Reading an antibody interface on P3H1

The target is chicken prolyl 3-hydroxylase 1 (P3H1), an enzyme that modifies prolines in collagen. The site consists mostly of loops, with some neighbouring strand residues.

Target sequence: SHLVCRTAIDEKQEGRSDNSHEVHVDNCILNAEALVCVKEPPAYTFRDYSAILYLNGDFEGGAFYFTELDAKTQTAEVQPQCGRAVGFSSGSENPHGVKAVTKGQRCAIALWFTL

Starting antibody Fv: VH: QVQLQQSGPRLVRPSQTLSLTCAISGDSVSSKRAAWSWIRQSPSRGLEWLGRTYYRSKWINDYAVSVKSRITVNPDTSRNQFTLQLNSVTPEDTALYYCARDHWYDFRSKPYYFDYWGQGTLVTVSS VL: QSALTQPASVSGSPGQSITISCTGTSSDVGVYKYVNWYQQHPDKAPKVLLYEVSNKPSGVSSRFSGSKSGNTASLTISGLQAEDQADYHCSSYTSSNTWVFGGGTKLTVL

Co-folded model of the target and the binder:
Amino acid sequence: SHLVCRTAIDEKQEGRSDNSHEVHVDNCILNAEALVCVKEPPAYTFRDYSAILYLNGDFEGGAFYFTELDAKTQTAEVQPQCGRAVGFSSGSENPHGVKAVTKGQRCAIALWFTL
Amino acid sequence: QVQLQQSGPRLVRPSQTLSLTCAISGDSVSSKRAAWSWIRQSPSRGLEWLGRTYYRSKWINDYAVSVKSRITVNPDTSRNQFTLQLNSVTPEDTALYYCARDHWYDFRSKPYYFDYWGQGTLVTVSS
Amino acid sequence: QSALTQPASVSGSPGQSITISCTGTSSDVGVYKYVNWYQQHPDKAPKVLLYEVSNKPSGVSSRFSGSKSGNTASLTISGLQAEDQADYHCSSYTSSNTWVFGGGTKLTVL
Repeated sequence: SHLVCRTAIDEKQEGRSDNSHEVHVDNCILNAEALVCVKEPPAYTFRDYSAILYLNGDFEGGAFYFTELDAKTQTAEVQPQCGRAVGFSSGSENPHGVKAVTKGQRCAIALWFTL
Repeated sequence: QVQLQQSGPRLVRPSQTLSLTCAISGDSVSSKRAAWSWIRQSPSRGLEWLGRTYYRSKWINDYAVSVKSRITVNPDTSRNQFTLQLNSVTPEDTALYYCARDHWYDFRSKPYYFDYWGQGTLVTVSS
Repeated sequence: QSALTQPASVSGSPGQSITISCTGTSSDVGVYKYVNWYQQHPDKAPKVLLYEVSNKPSGVSSRFSGSKSGNTASLTISGLQAEDQADYHCSSYTSSNTWVFGGGTKLTVL
């Protein structure tokens, strides 16, 4: 598991990206131009399933979203909520990203499973 | 804080093997979210990525095409370091050699950037 | 060679904007968004300015911005300052899971 916290940016925030997590796939390297995902190291190719568990919901922005392989066409969005979990297969069927946190702090636990 | 400390000889004769060591503090060479690279710099070629070693279920190496037949990068988990071995050197291999870390923050399946660099070792290949 | 092409040098006056190009191929700059820019002052190791074309790590000035179109990435420095005088290197991840660098650009601030 891995704890991730993102805070809305002001000029005093260091060591963090304020942009959403850019669209990616959990077990392969996404090539959005060619519409393929390359399942080779250094990607974590052994991941079969992914989950995100939200630890809070008292922030704005930070929505989790899925896309097509083009990394642009949004197919679904999940609003964060304390105790909400999002589970999905780790492969190329589920490119995803996280929108910018615009107010407050978003904290979640990322989990990866190998079958 | 992460520090990379380089060591190795500064003069190597043509046809011999160039060997350098990069000692790591503040991280582990076996980190599941890092890769450990060698990069060199010369006036004529600029920066040139040579290769890396990293652990993802097993030890993996990736090497630049230009040196693939001559290069080996090895981890040493007991000393928490990694090494460069470049065989059959010529004067074209004269360069400032750096070790560097590429760190996969948040364990995402994508490359990132080199966040920590060693101090550099100028290696001259000459008779 | 497969090195990325950058101009050898560029110059500008304080307060102006300059742009440095980095041209590769469909197997490097054109394949992924993993294109980075590094700043290097004399006798120092490179320091990342931008990653993934346009993202800034903590502590990097808003005067630095990046873009990419096709096989060419660009670094723009606005409000040029004396301390911006340095070498600038682009890098790209390749379809072969390797990194390549450009030849570097010496920026002179006049």

Antibody residues are marked HC (heavy chain) or LC (light chain), and unmarked residues belong to the target. Numbering is sequential along each chain. All structures and outcomes here are model predictions, untested by experiment. Each trial modifies the template, meaning the best design so far.

HC Arg108, in CDR-H3, hydrogen-bonds to His21 and rests against His24. What does HC R108V do?

Prediction: The variant greatly underperforms in silico, with no reliable placement on the target. Losing the arginine's contacts may matter, or valine's branching near the backbone may suit this loop poorly.

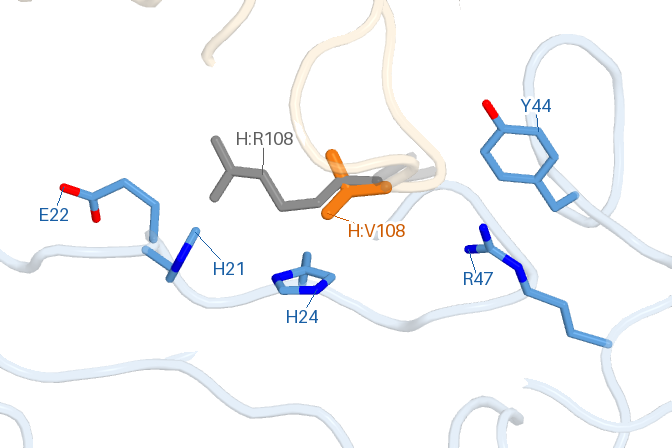
HC R108V near His21, His24 and Arg47, with the old side chain gray, the new one orange and target residues blue. In every panel, a dashed line is a polar contact in that particular model; the description keeps to bonds found in a majority of the models.

HC Ile60, in CDR-H2, lies against Pro41. How does HC I60W fare?

Prediction: The substitution is predicted to be very harmful, and the model cannot settle on a complex. Tryptophan's fused rings may be too bulky here.

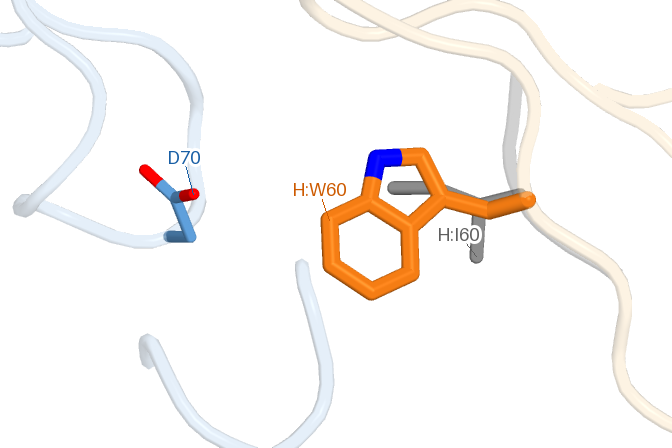
HC I60W, shown with target Asp70.

What about HC I60Y, at the same contact with Pro41?

Prediction: The modelled interaction gets stronger, and this variant becomes the template. The tyrosine keeps the Pro41 contact, while HC Arg56 gains packing against Pro42. Aromatic rings often stack well on proline, and tyrosine may fit where tryptophan cannot.

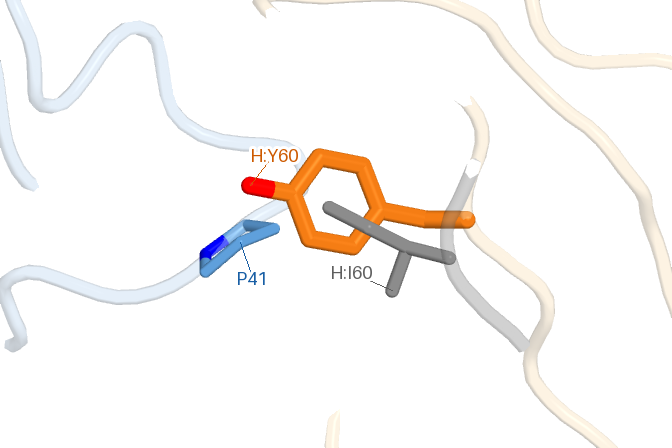
HC I60Y, shown with target Pro41.

HC Asp106, in CDR-H3, hydrogen-bonds to His2 and also touches Val4 and His21. What follows from reversing its charge with HC D106K?

Prediction: The predicted effect is strongly negative, and no dependable arrangement emerges. A long, positive side chain may be unwelcome near the target's Arg6.

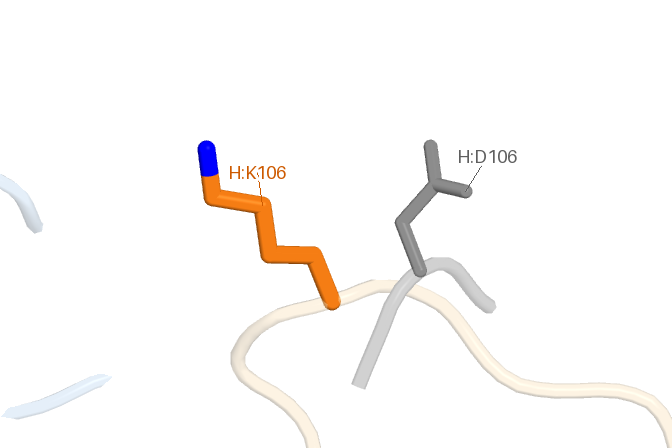
A close view of HC D106K.

HC Ser57, in CDR-H2, sits against Phe46. How does HC S57L compare?

Prediction: It underperforms badly in silico, leaving the antibody's position uncertain. Leucine is chemically a reasonable partner for phenylalanine, so lack of room is a plausible cause.

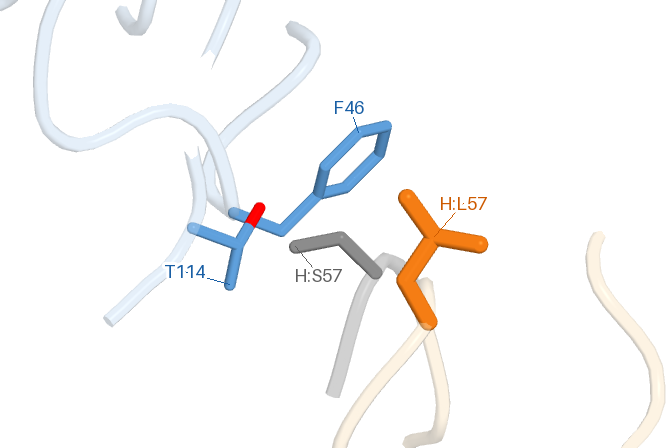
HC S57L, shown with target Phe46 and Thr114.

LC Val31, in CDR-L1, only grazes Asn31. Does LC V31A change anything?

Prediction: It is predicted to be harmless, and the template stays. Alanine brushes Asn31 and Glu33, and the result suggests that valine's extra bulk contributes little.

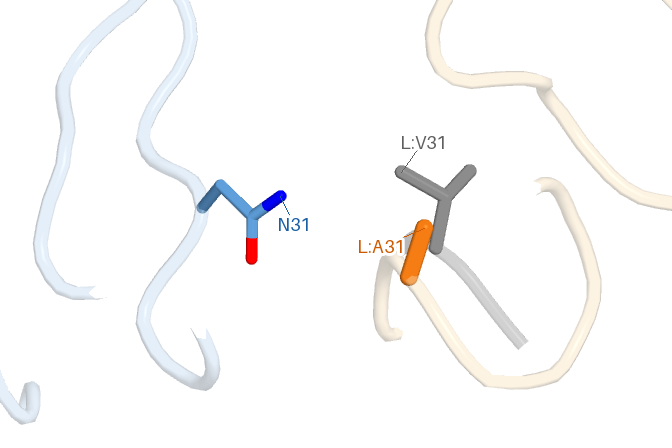
LC V31A, shown with target Asn31.

What if LC V31F puts a ring at that light contact with Asn31?

Prediction: This variant outperforms the template in silico and replaces it. The new residue's backbone hydrogen-bonds to Asn31, and HC Pro111 and LC Tyr34 now meet Ile29, although LC Lys33 loses its bond to the Val23 backbone. The ring may help indirectly by repositioning the loops.

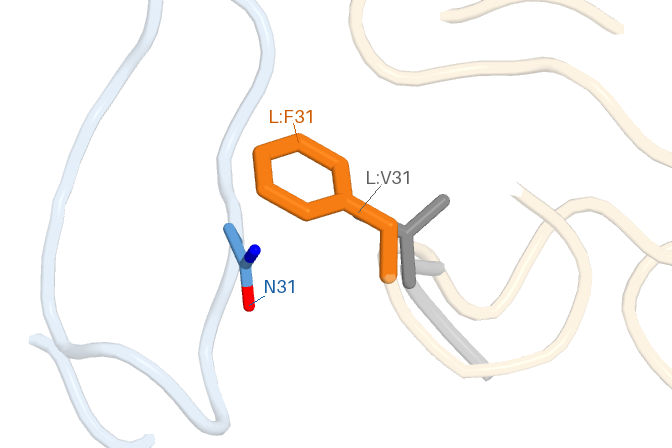
LC V31F, shown with target Asn31.

HC Trp104, in CDR-H3, touches Ile29 and Pro42, while HC Arg108 still engages His21 and His24. What comes of HC W104F + HC R108N?

Prediction: The modelled interaction is about unchanged, so the template stays. Phenylalanine retains only Pro42, while asparagine lies against His24 and hydrogen-bonds to it. Gains and losses may cancel.

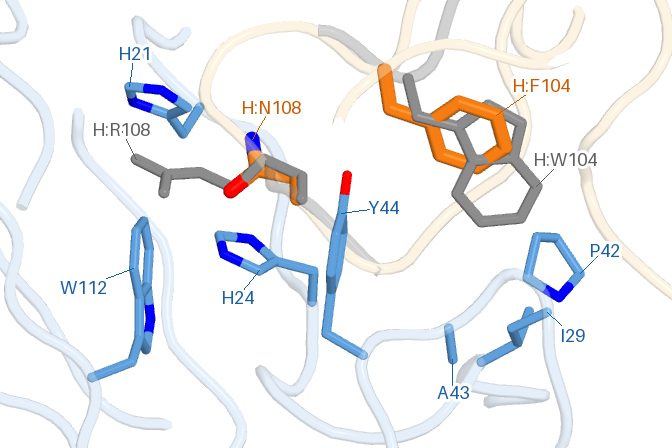
HC W104F + HC R108N, shown with target His21, His24, Ile29 and Pro42.

In this template, HC Asp106 hydrogen-bonds to His2 and forms a salt bridge with Arg6, and HC Arg108 contacts His21 and His24. What happens when HC D106I + HC R108S removes both charges?

Prediction: The predicted effect is neutral, and neither substitution is kept. Isoleucine leans on His2 and bonds through its backbone to Arg47, while serine touches His24. HC Tyr105 takes over the hydrogen bond to His21, which may compensate for the missing arginine.

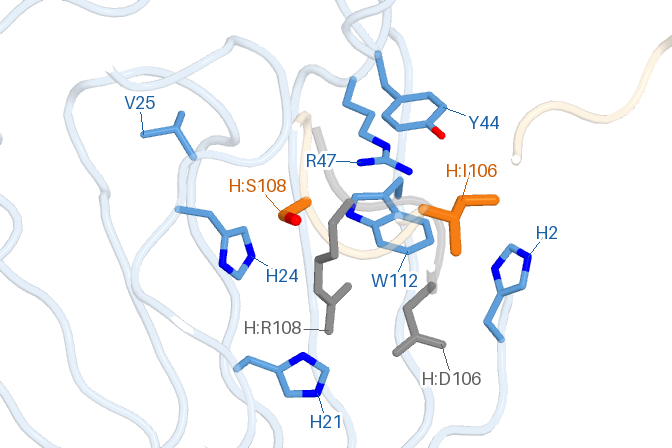
HC D106I + HC R108S, shown with target His2, His21, His24 and Arg47.

HC Arg56, in CDR-H2, hydrogen-bonds to the Pro42 backbone and lies along Pro42 and Tyr44. How does HC R56L + HC R108A fare, given that it also replaces the arginine beside His21 and His24?

Prediction: The pair is predicted to be harmless but is not carried forward. Leucine preserves the packing on Pro42 and Tyr44, and alanine touches His24. The arginines' hydrogen bonds appear dispensable in this combination.

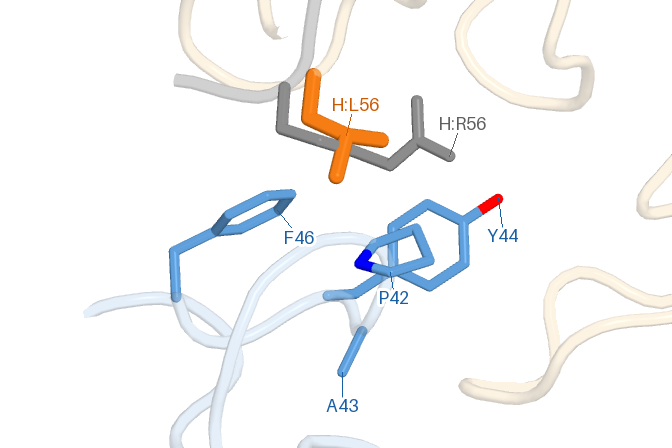
HC R56L, shown with target Pro42, Tyr44 and Phe46.

HC Lys32, in CDR-H1, bonds through its backbone to Tyr44, and HC Arg108 remains against His21 and His24. What does HC K32Y + HC R108G do?

Prediction: The modelled interaction gets slightly stronger, and both substitutions enter the template. The tyrosine rests on Tyr44, the glycine skims the surface around His24, and HC Tyr105 picks up His21 and His24. Aromatic packing and extra room for CDR-H3 could each help, but their contributions cannot be separated.

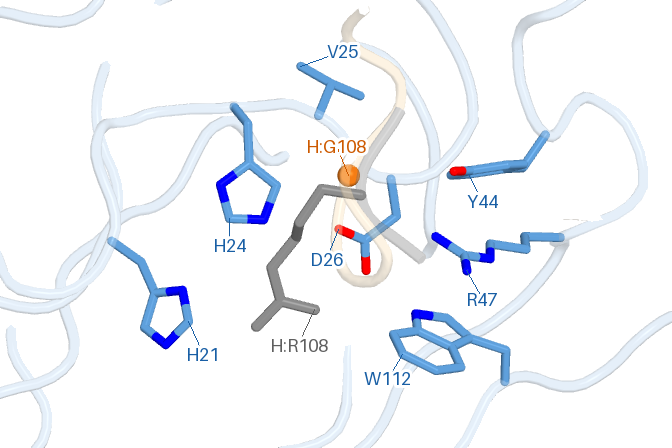
HC R108G, shown with target His21, His24, Tyr44 and Arg47.

HC Arg33, in CDR-H1, makes only light contact with Tyr44, and the backbone of LC Phe31 bonds to Asn31. What is the effect of HC R33V + LC F31H?

Prediction: The predicted effect is strongly negative, so the template stays. Both positions keep their contacts, but the antibody shifts. HC Arg52 and HC Arg56 lose their packing against Pro42, and HC Tyr105 loses its bond to His21. Either substitution could be responsible.

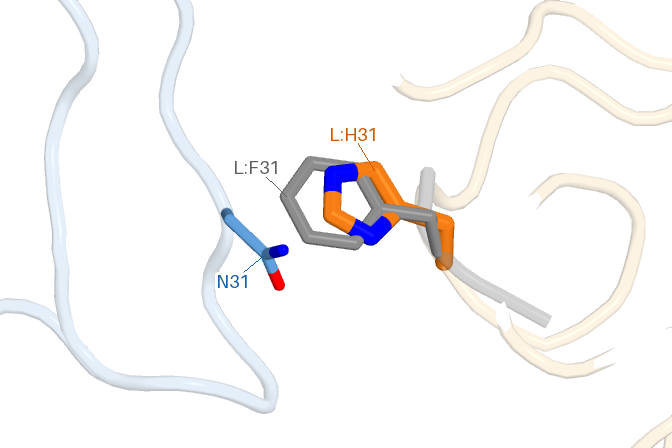
LC F31H, shown with target Asn31.

HC Arg56 now spans Pro42, Tyr44 and Phe46, still bonding to the Pro42 backbone. How does HC R56I compare?

Prediction: The modelled interaction gets much weaker, and the substitution is dropped. Isoleucine reaches the same residues without the hydrogen bond, while HC Arg52 loses Pro42 and HC Tyr54 loses Pro41. Leucine also lacks that bond yet is tolerated in the earlier pair, so isoleucine's branching near the backbone may be the difficulty.

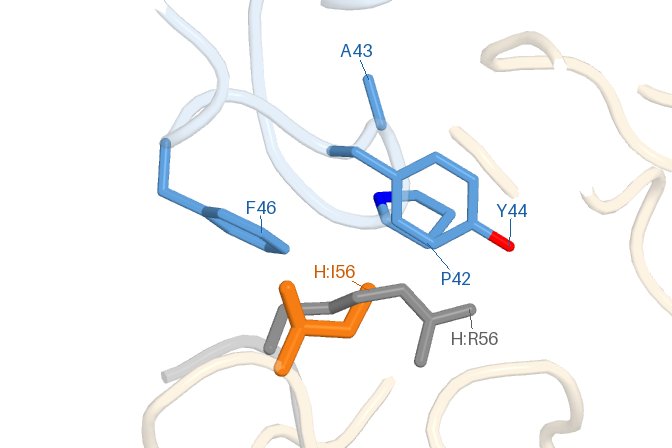
HC R56I, shown with target Pro42, Tyr44 and Phe46.

LC Phe31 has its backbone bond to Asn31, and LC Tyr93, in CDR-L3, just reaches Ile29 and Pro42. What follows from LC F31N + LC Y93I?

Prediction: The pair is predicted to be very harmful and is not kept. Asparagine retains the backbone bond, but isoleucine makes no consistent target contact. LC Tyr32 loses Ile29 and Leu30, and HC Phe107 loses Trp112. One or both of the replaced rings may brace the surrounding loops.

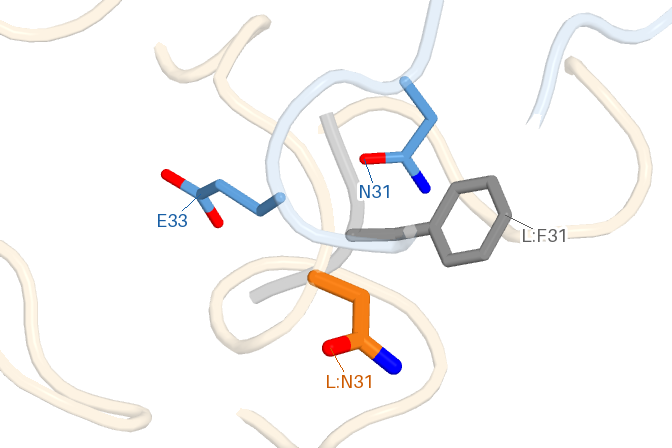
LC F31N, shown with target Asn31 and Glu33.

The best design carries HC K32Y + HC I60Y + HC R108G + LC V31F and far outperforms the start in silico, with a confidently modelled interface.

Final sequence: VH: QVQLQQSGPRLVRPSQTLSLTCAISGDSVSSYRAAWSWIRQSPSRGLEWLGRTYYRSKWYNDYAVSVKSRITVNPDTSRNQFTLQLNSVTPEDTALYYCARDHWYDFGSKPYYFDYWGQGTLVTVSS VL: QSALTQPASVSGSPGQSITISCTGTSSDVGFYKYVNWYQQHPDKAPKVLLYEVSNKPSGVSSRFSGSKSGNTASLTISGLQAEDQADYHCSSYTSSNTWVFGGGTKLTVL

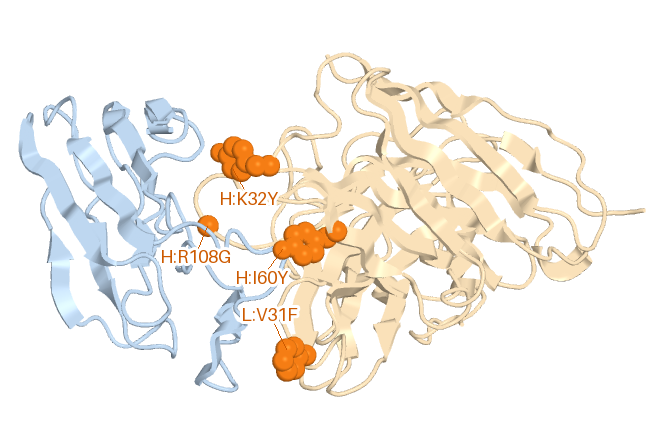
The final complex, with the target pale blue, the antibody pale orange and the side chains that differ from the start as orange spheres.

The predictions favor aromatic cover for the target loop from Pro41 to Tyr44, supplied by HC Tyr32, HC Tyr54, HC Tyr60 and HC Trp104, with HC Arg56 alongside. They also favor phenylalanine at LC 31, near where LC Tyr32 and LC Tyr34 meet Ile29. In CDR-H3, HC Tyr105 engages His21, HC Phe107 nestles against Val4, Ala110 and Trp112, and HC Ser109 hydrogen-bonds to the target backbone, though no trial varies these residues. HC 108 can be small, at least with the accompanying substitutions tried.

The predictions disfavor valine at HC 108, isoleucine at HC 56, leucine at HC 57, tryptophan at HC 60 and lysine at HC 106. They also suggest caution with HC Arg33 and LC Tyr93, which hardly reach the target but may support the residues that do.